The target is a glutaredoxin domain-containing protein from Actinomycetes.

Target sequence: MTAETNHVTIYATTWCPYCTSLRKRLDRTETPYDLVDVELDAEAAAWVESVNDGNRVVPTVKYSDGTHATNPEASAVRRKLEELTAGSTD

Starting minibinder sequence: SDPEEDAEAAKEVKKIDKEMIAEYKKTLKMFEDGKASLKELKKAQRKVMYMIYNMRMYAYMNKIGKVKNQIVFPPSKELIELYKEINKKIAAN

Predicted starting complex, target first:
Amino acid sequence: MTAETNHVTIYATTWCPYCTSLRKRLDRTETPYDLVDVELDAEAAAWVESVNDGNRVVPTVKYSDGTHATNPEASAVRRKLEELTAGSTD
Amino acid sequence: SDPEEDAEAAKEVKKIDKEMIAEYKKTLKMFEDGKASLKELKKAQRKVMYMIYNMRMYAYMNKIGKVKNQIVFPPSKELIELYKEINKKIAAN
Repeated sequence: MTAETNHVTIYATTWCPYCTSLRKRLDRTETPYDLVDVELDAEAAAWVESVNDGNRVVPTVKYSDGTHATNPEASAVRRKLEELTAGSTD
Repeated sequence: SDPEEDAEAAKEVKKIDKEMIAEYKKTLKMFEDGKASLKELKKAQRKVMYMIYNMRMYAYMNKIGKVKNQIVFPPSKELIELYKEINKKIAAN
């Protein structure tokens, strides 16, 4: 069991340059995220298609508040994560 | 968008694109040499197709304002030619 639930889930494939670029930039800032490979998870692929007009567009990021972003900048992901964790005090 | 992030992302995307193209060219070569199966070549075909599809769909979504991102990368000529070569080889078998 993880010590905390990740607020960021990246839906990706292992061969996608855009996915790898985003992950490398987030890794450099130690931004936590879960990773889902849509080639291995049909339900995940269906969700990605449902939020992209029927198209399996990767990377697509899902946030813990139920919102999503298609191919976001790493800075946008970090800002959203700050918003999701800003309600935590002490 | 941040121009420095855009430039770094562009460099990374181009690097990964070239590395993946080299990977699938190797698979095609191995198939031609009898060292890879038709099944393995068909897997490479699907991965190249999805790569092209994703790049084109991303460009389309950017064009219609559905995705407001900084830069868009169309499929490289080399990637498209690789796809055509793999398709011809599969069709001949």

All structures and binding outcomes described here are computed predictions, not measurements.

Q: The first round makes the swap E12->N in helix 1 of the starting binder. What happens?

A: The swap is expected to reduce affinity. Binder E12 lies against S21 and K24 on a target helix and forms a salt bridge with the lysine. With asparagine, the binder cannot be placed reliably on the target. Asparagine is shorter and uncharged, so loss of the ionic pairing is a likely cause. The starting design remains the current lead.

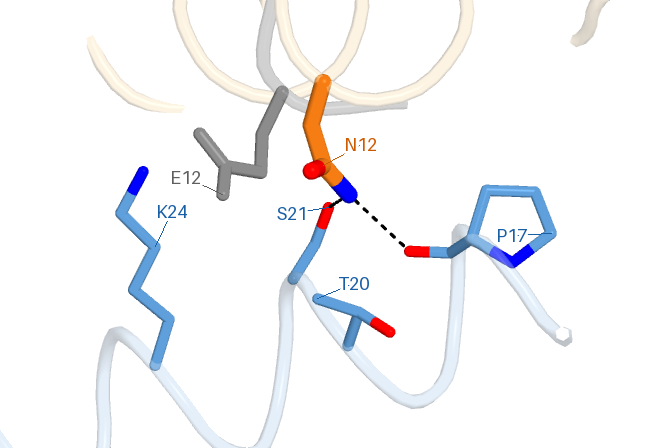
E12->N is shown with the old side chain in gray, the new one in orange, and target P17, T20, S21 and K24 in blue. Throughout, dashed lines are the polar contacts of just the one model drawn; the description keeps to bonds found in a majority of the models.

Q: How does M20->F, further along helix 1, compare with the current lead?

A: Predicted affinity is about the same, and the swap is not kept. Binder M20 rests on target W15, whereas phenylalanine only grazes target P17. Elsewhere, binder M51 gains contact with target Y18 and binder I71 with target E73, while the losses include the hydrogen bond from binder E5 to target S75. These changes may roughly cancel.

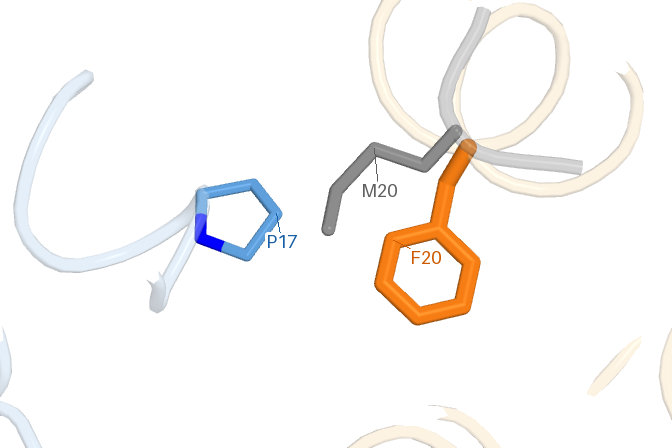
M20->F is shown beside target P17, with the old binder overlaid on the new pose.

Q: What does E12->H do?

A: It is expected to reduce affinity, so glutamate stays. As with asparagine, no dependable binding arrangement emerges. Histidine can form hydrogen bonds, but it offers target K24 no negative charge, which suggests that polarity alone is not enough here.

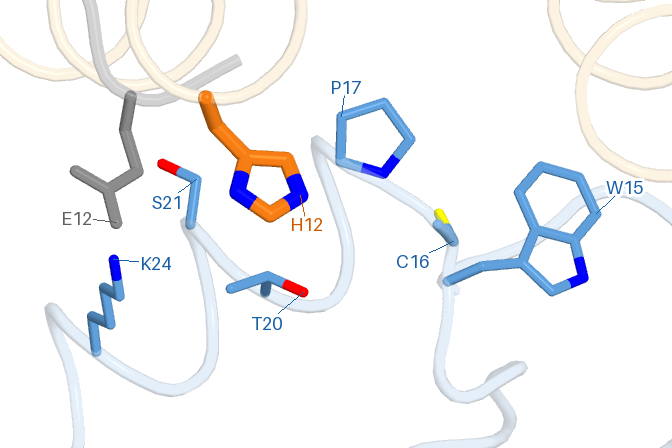
E12->H is shown with target W15, C16, P17, T20, S21 and K24.

Q: K47->E reverses a charge in the binder's helix 2. What is the result?

A: This swap is expected to enhance affinity, and the variant becomes the current lead. Both lysine and glutamate lie against target W15, so the local contact does not explain the gain.

The differences appear along helix 1. Binder D6 now meets target E73, binder A9 meets target R25, and binder E12 hydrogen-bonds to target S21. Two like-charge approaches disappear, binder E5 with target E73 and binder K15 with target K24, although E5 also loses its hydrogen bond to target S75. The helix may be settling more comfortably against the target.

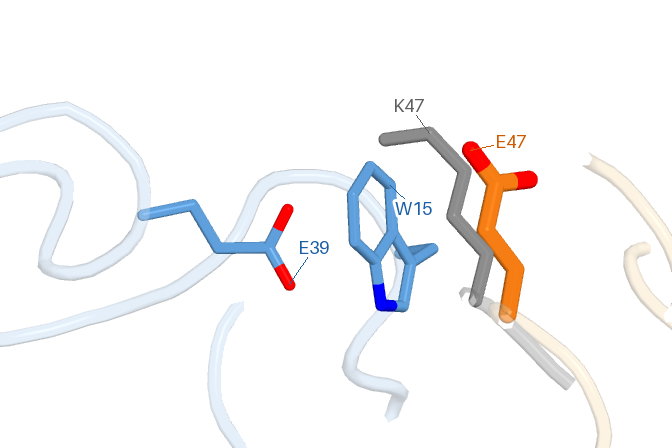
K47->E is shown with target W15 and E39.

Q: What follows from E5->L, near the start of helix 1?

A: Leucine is expected to reduce affinity sharply and is discarded. In the current lead, binder E5 forms salt bridges with target R25 and R78, while the leucine variant has no trustworthy placement. A hydrocarbon side chain cannot pair with either arginine, so the glutamate probably anchors this end of the helix.

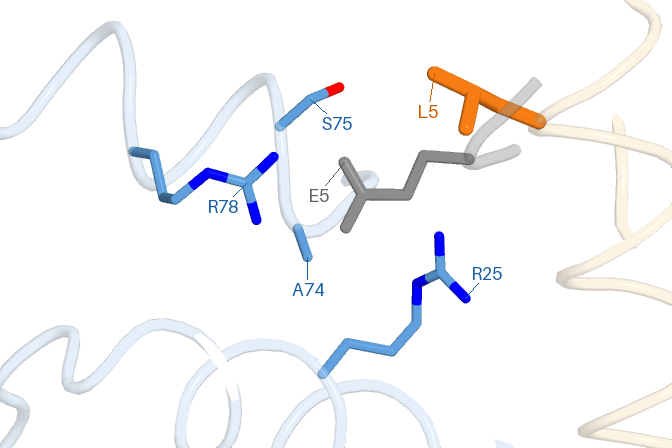
E5->L is shown with target R25, A74, S75 and R78.

Q: How does the binder respond to I16->A, in the middle of helix 1?

A: The change is expected to reduce affinity, and isoleucine is retained. Binder I16 covers target P17, T20 and S21, but alanine reaches only P17. Binder D6 also loses contact with target E73. The larger, branched side chain probably fills space between the two helices that a methyl group leaves empty.

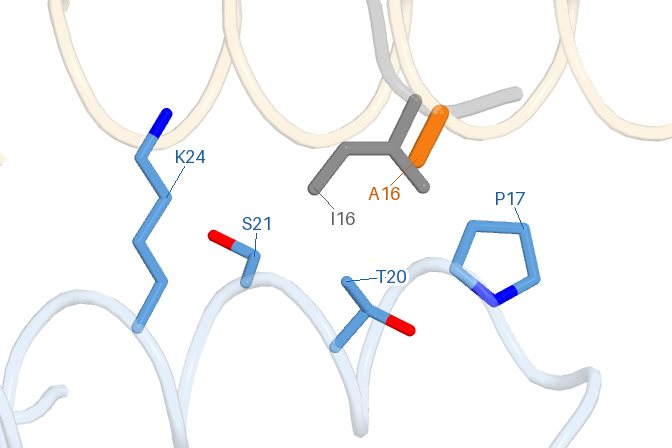
I16->A is shown with target P17, T20, S21 and K24.

Q: What about V13->Y, one helical turn earlier?

A: This swap is expected to reduce affinity and is set aside. Binder V13 sits against target Y18. The tyrosine variant's position is too uncertain for its contacts to be read, but one plausible explanation is that a large aromatic ring crowds a space suited to compact valine.

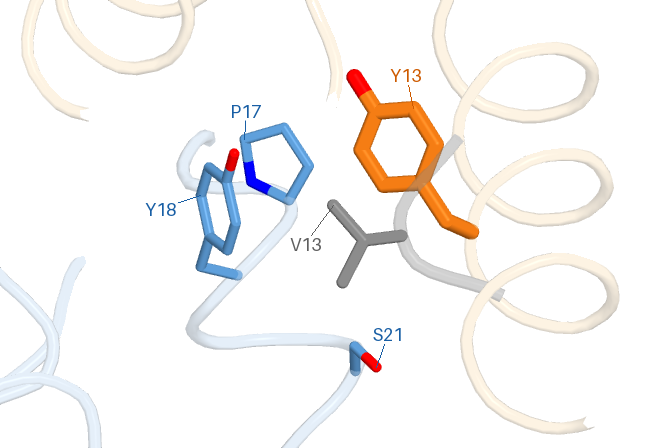
V13->Y is shown with target P17, Y18 and S21.

Q: This round makes N69->H in the binder loop after helix 2. How does it fare?

A: Histidine is expected to reduce affinity, so the current lead stands. Binder N69 only brushes target N71 and E73, while histidine makes fuller contact with E73. However, binder D6 loses its packing against that same glutamate, and binder Y58 trades a hydrogen bond to the backbone of target V58 for one to target N71. The local gain may be outweighed by these changes elsewhere.

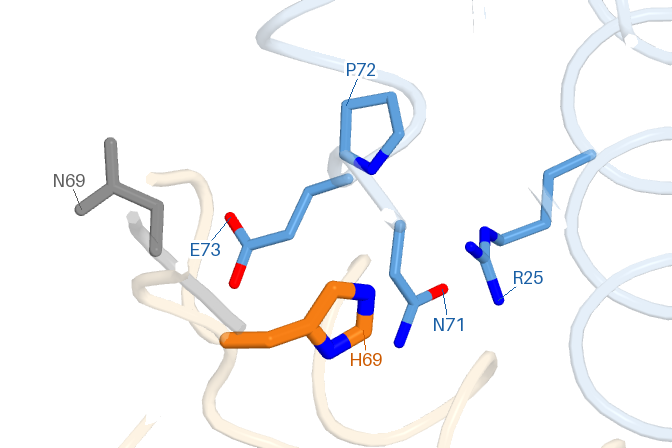
N69->H is shown with target R25, N71, P72 and E73.

Q: D17->E lengthens an acidic side chain in helix 1 by one carbon. What is the effect?

A: The swap is expected to enhance affinity, and it joins E47 in the current lead. Binder D17 rests against target P17, which the glutamate touches only lightly. The one added contact is distant, between binder Q70 and target E73. A small adjustment of the whole binder may be involved, but the contacts give no clear explanation.

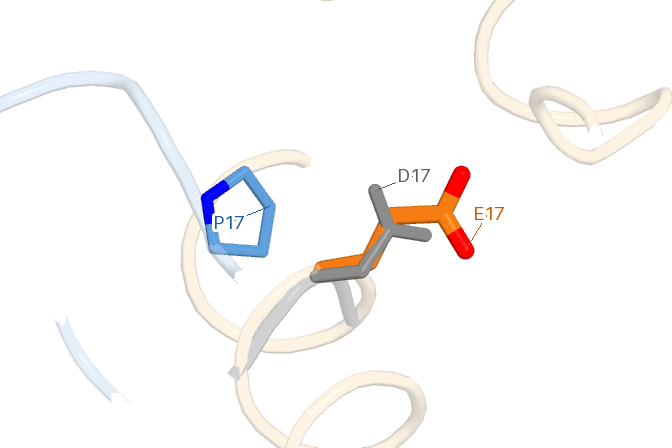
D17->E is shown beside target P17.

Q: What happens with M20->T?

A: Threonine is expected to reduce affinity greatly, and methionine stays. Binder M20 now spans target W15 and P17, while threonine keeps no consistent contact. Binder D6 and E12 lose their hydrogen bonds to target S75 and S21, respectively, and gains such as a salt bridge from binder E8 to target R28 apparently do not compensate. Since phenylalanine is tolerated, the position seems to need hydrophobic bulk, which small, polar threonine lacks.

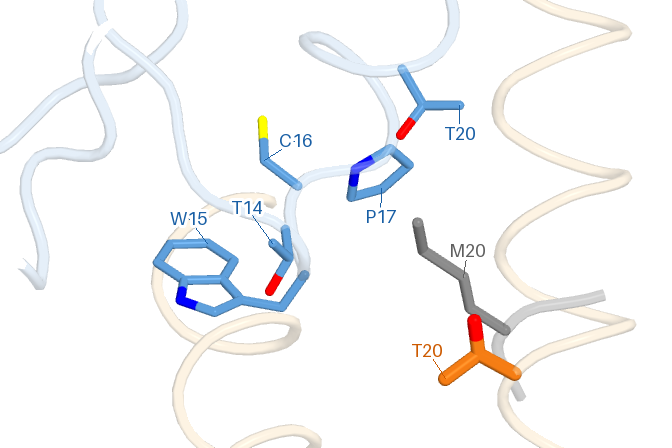
M20->T is shown with target T14, W15, C16, P17 and T20.

Q: How does Y58->M, in helix 2, change the design?

A: It is expected to enhance affinity greatly and is carried forward with E17 and E47. Binder Y58 contacts target Y18, V57, V58, P59 and N71, with hydrogen bonds to the backbone of V58 and P59. Methionine gives up those bonds and the P59 contact, keeps the other four neighbors, and adds target T70.

Elsewhere, binder M20 gains packing with target C16, binder M51 with target W15, and binder K66 with target D53, while binder Q70 loses its packing with target E73. Flexible methionine may fit this largely nonpolar site better than a rigid ring, letting the surrounding surfaces close together.

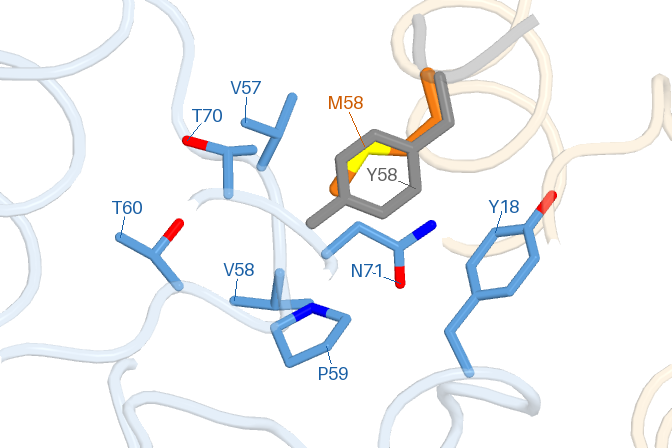
Y58->M is shown with target Y18, V57, V58, P59, T60, T70 and N71.

Q: E12->R reverses a charge in helix 1. What is the result?

A: The reversal is expected to reduce affinity and is dropped. In the current lead, binder E12 hydrogen-bonds to target S21 and forms salt bridges with target K24, R25 and R28. Arginine finds no lasting partner, and the binder docks differently. Repulsion from this cluster of positive charges probably adds to the cost of losing the acid.

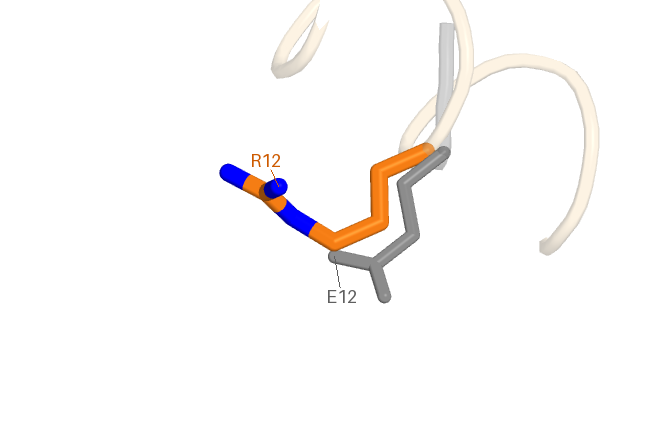
E12->R is shown with the old binder overlaid on the new pose.

Q: What does A9->Q, also in helix 1, do?

A: Affinity is expected to stay about level, so alanine remains. Both side chains touch target R25, and glutamine adds a hydrogen bond to the backbone of target A74. Meanwhile, binder E5 loses its salt bridge to target R25, and binder I71 loses its backbone hydrogen bond to target N71. The new bond may simply offset those losses.

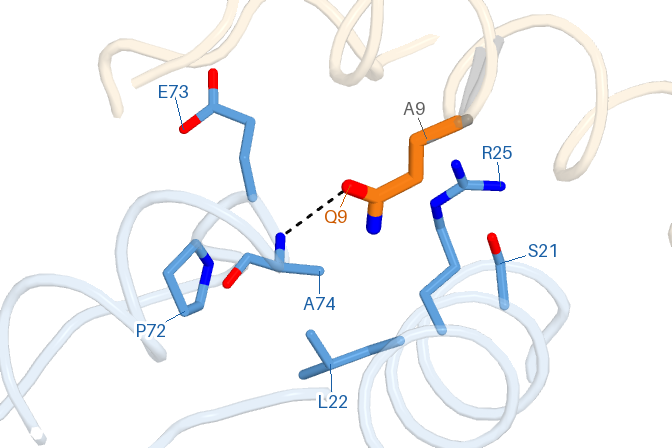
A9->Q is shown with target S21, L22, R25, P72, E73 and A74.

Q: I71->V trims one carbon from a binder loop residue. How does it compare?

A: Predicted affinity is essentially unchanged, and the current lead is kept. Binder I71 lies against target Y18 and E73, and its backbone hydrogen-bonds to target N71. Valine only skims Y18 and N71, and binder D6, E17 and K66 lose some packing too. The contacts do not explain why this thinner interface does about as well.

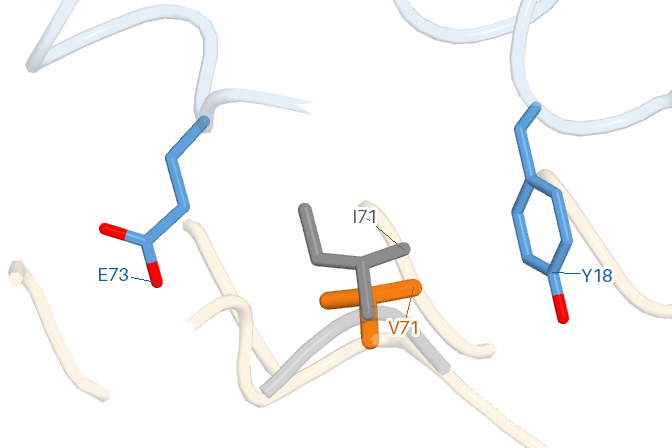
I71->V is shown with target Y18 and E73.

Q: What is the effect of D6->H, early in helix 1?

A: Little change in affinity is expected, and the swap is not adopted. Binder D6 hydrogen-bonds to target S75 but sits close to the like charge of target E73. Histidine hydrogen-bonds to E73 instead, and binder E8 gains a salt bridge with target R25. This looks like an exchange of polar contacts of similar worth.

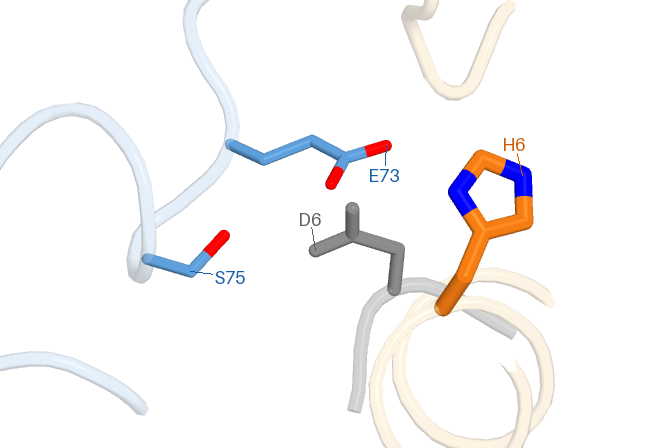
D6->H is shown with target E73 and S75.

Q: How does E12->N fare now that the binder carries D17->E/K47->E/Y58->M?

A: Once again it is expected to reduce affinity, and E12 is retained. Asparagine holds none of glutamate's contacts with target S21, K24, R25 and R28, and the binder takes up a different position. Asparagine, histidine and arginine all fall short here, pointing to negative charge as the likely requirement.

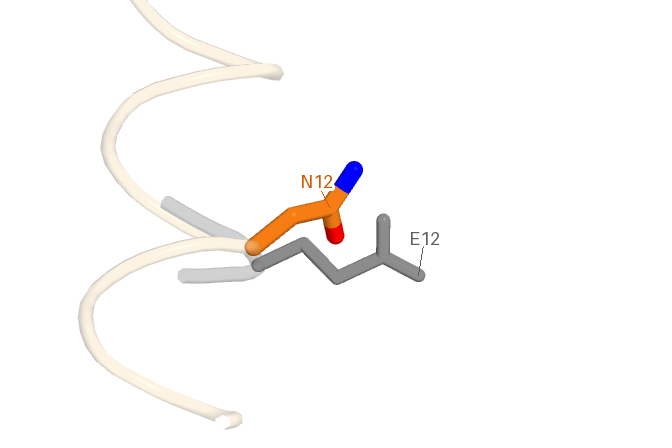
E12->N is shown with the old binder superimposed on the new pose.

Q: What happens when D6->K puts a positive charge at position 6?

A: The swap is expected to leave affinity about where it is, so aspartate stays. Lysine turns the like-charge approach to target E73 into a salt bridge, but lacks the hydrogen bond to target S75. Also lost are the salt bridge from binder R46 to target E39 and the backbone hydrogen bond from binder I71 to target N71. With aspartate, histidine and lysine performing alike, charge here seems to matter little overall.

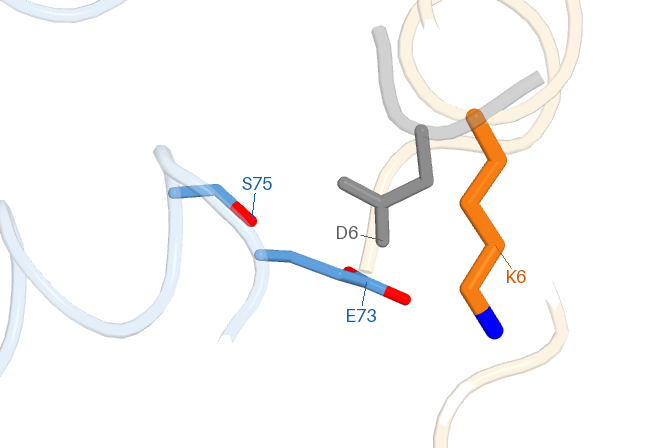
D6->K is shown with target E73 and S75.

Q: How does the design respond to E47->L in helix 2?

A: Leucine is expected to reduce affinity and is not kept. It rests on target W15, as glutamate does, but binder M51 loses contact with that tryptophan and binder E17 with target P17. Glutamate thus outperforms both lysine and leucine, though all three touch the same ring. Its advantage may be indirect, arising from how the neighboring residues sit.

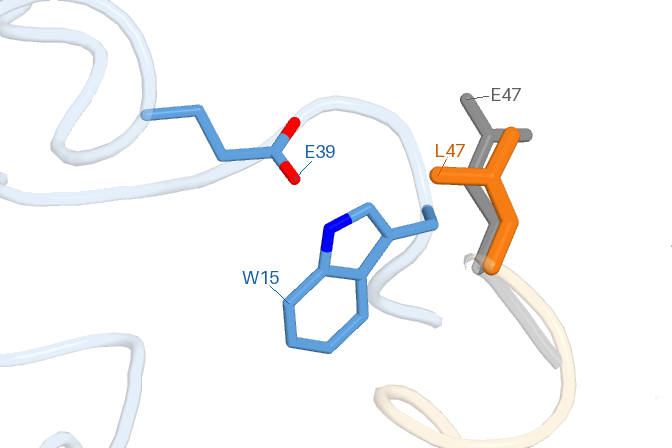
E47->L is shown with target W15 and E39.

Q: What comes of N54->F, further along helix 2?

A: This swap is expected to reduce affinity severely, leaving the current lead in place. Binder N54 nestles against target W15 and V58 and hydrogen-bonds to the V58 backbone. Phenylalanine makes no stable contact, and the binder shifts. Binder E5 loses its salt bridge to target R78, and binder D6 and A9 lose packing as well. The ring cannot replace the amide's hydrogen bond and is probably too bulky for the site.

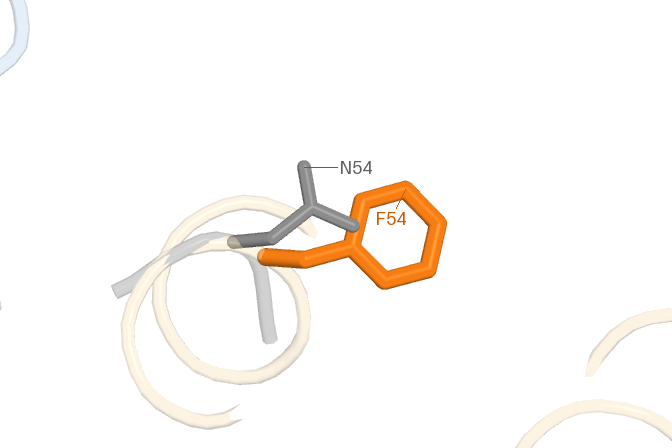
N54->F is shown with the old binder overlaid on the new pose.

The best design overall is D17->E/K47->E/Y58->M. Together, these swaps are expected to enhance affinity greatly over the start, and the interface is predicted with confidence.

Final sequence: SDPEEDAEAAKEVKKIEKEMIAEYKKTLKMFEDGKASLKELKKAQREVMYMIYNMRMMAYMNKIGKVKNQIVFPPSKELIELYKEINKKIAAN

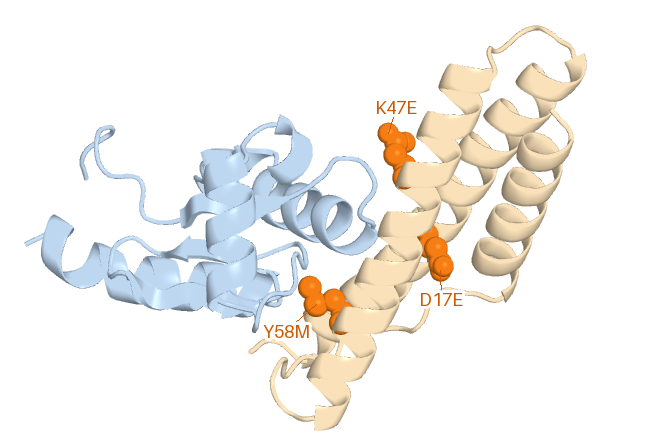
The whole final complex is shown with the target in pale blue, the binder in pale orange, and side chains that differ from the start as orange spheres.

Against this target, the predictions favor acidic side chains facing its basic helical surface: binder E5 for target R25 and R78, and binder E12 for target K24, R25 and R28. Along the target stretch from W15 to S21, they favor nonpolar binder residues of matching size, with compact valine at 13, isoleucine at 16 and a large side chain such as methionine at 20.

On the binder's helix 2, the preferred residues are asparagine at 54, which bonds to the backbone of target V58, and flexible methionine at 58, which fits among target Y18, V57, V58, T70 and N71. Glutamate is also favored at binder positions 17 and 47, for less evident reasons, while positions 6, 9 and 71 tolerate the swaps tried.

The predictions argue against removing the binder's negative charge at 5, 12 or 47, shrinking the side chain at 16 or 20, placing an aromatic ring at 13, 54 or 58, or using histidine at 69.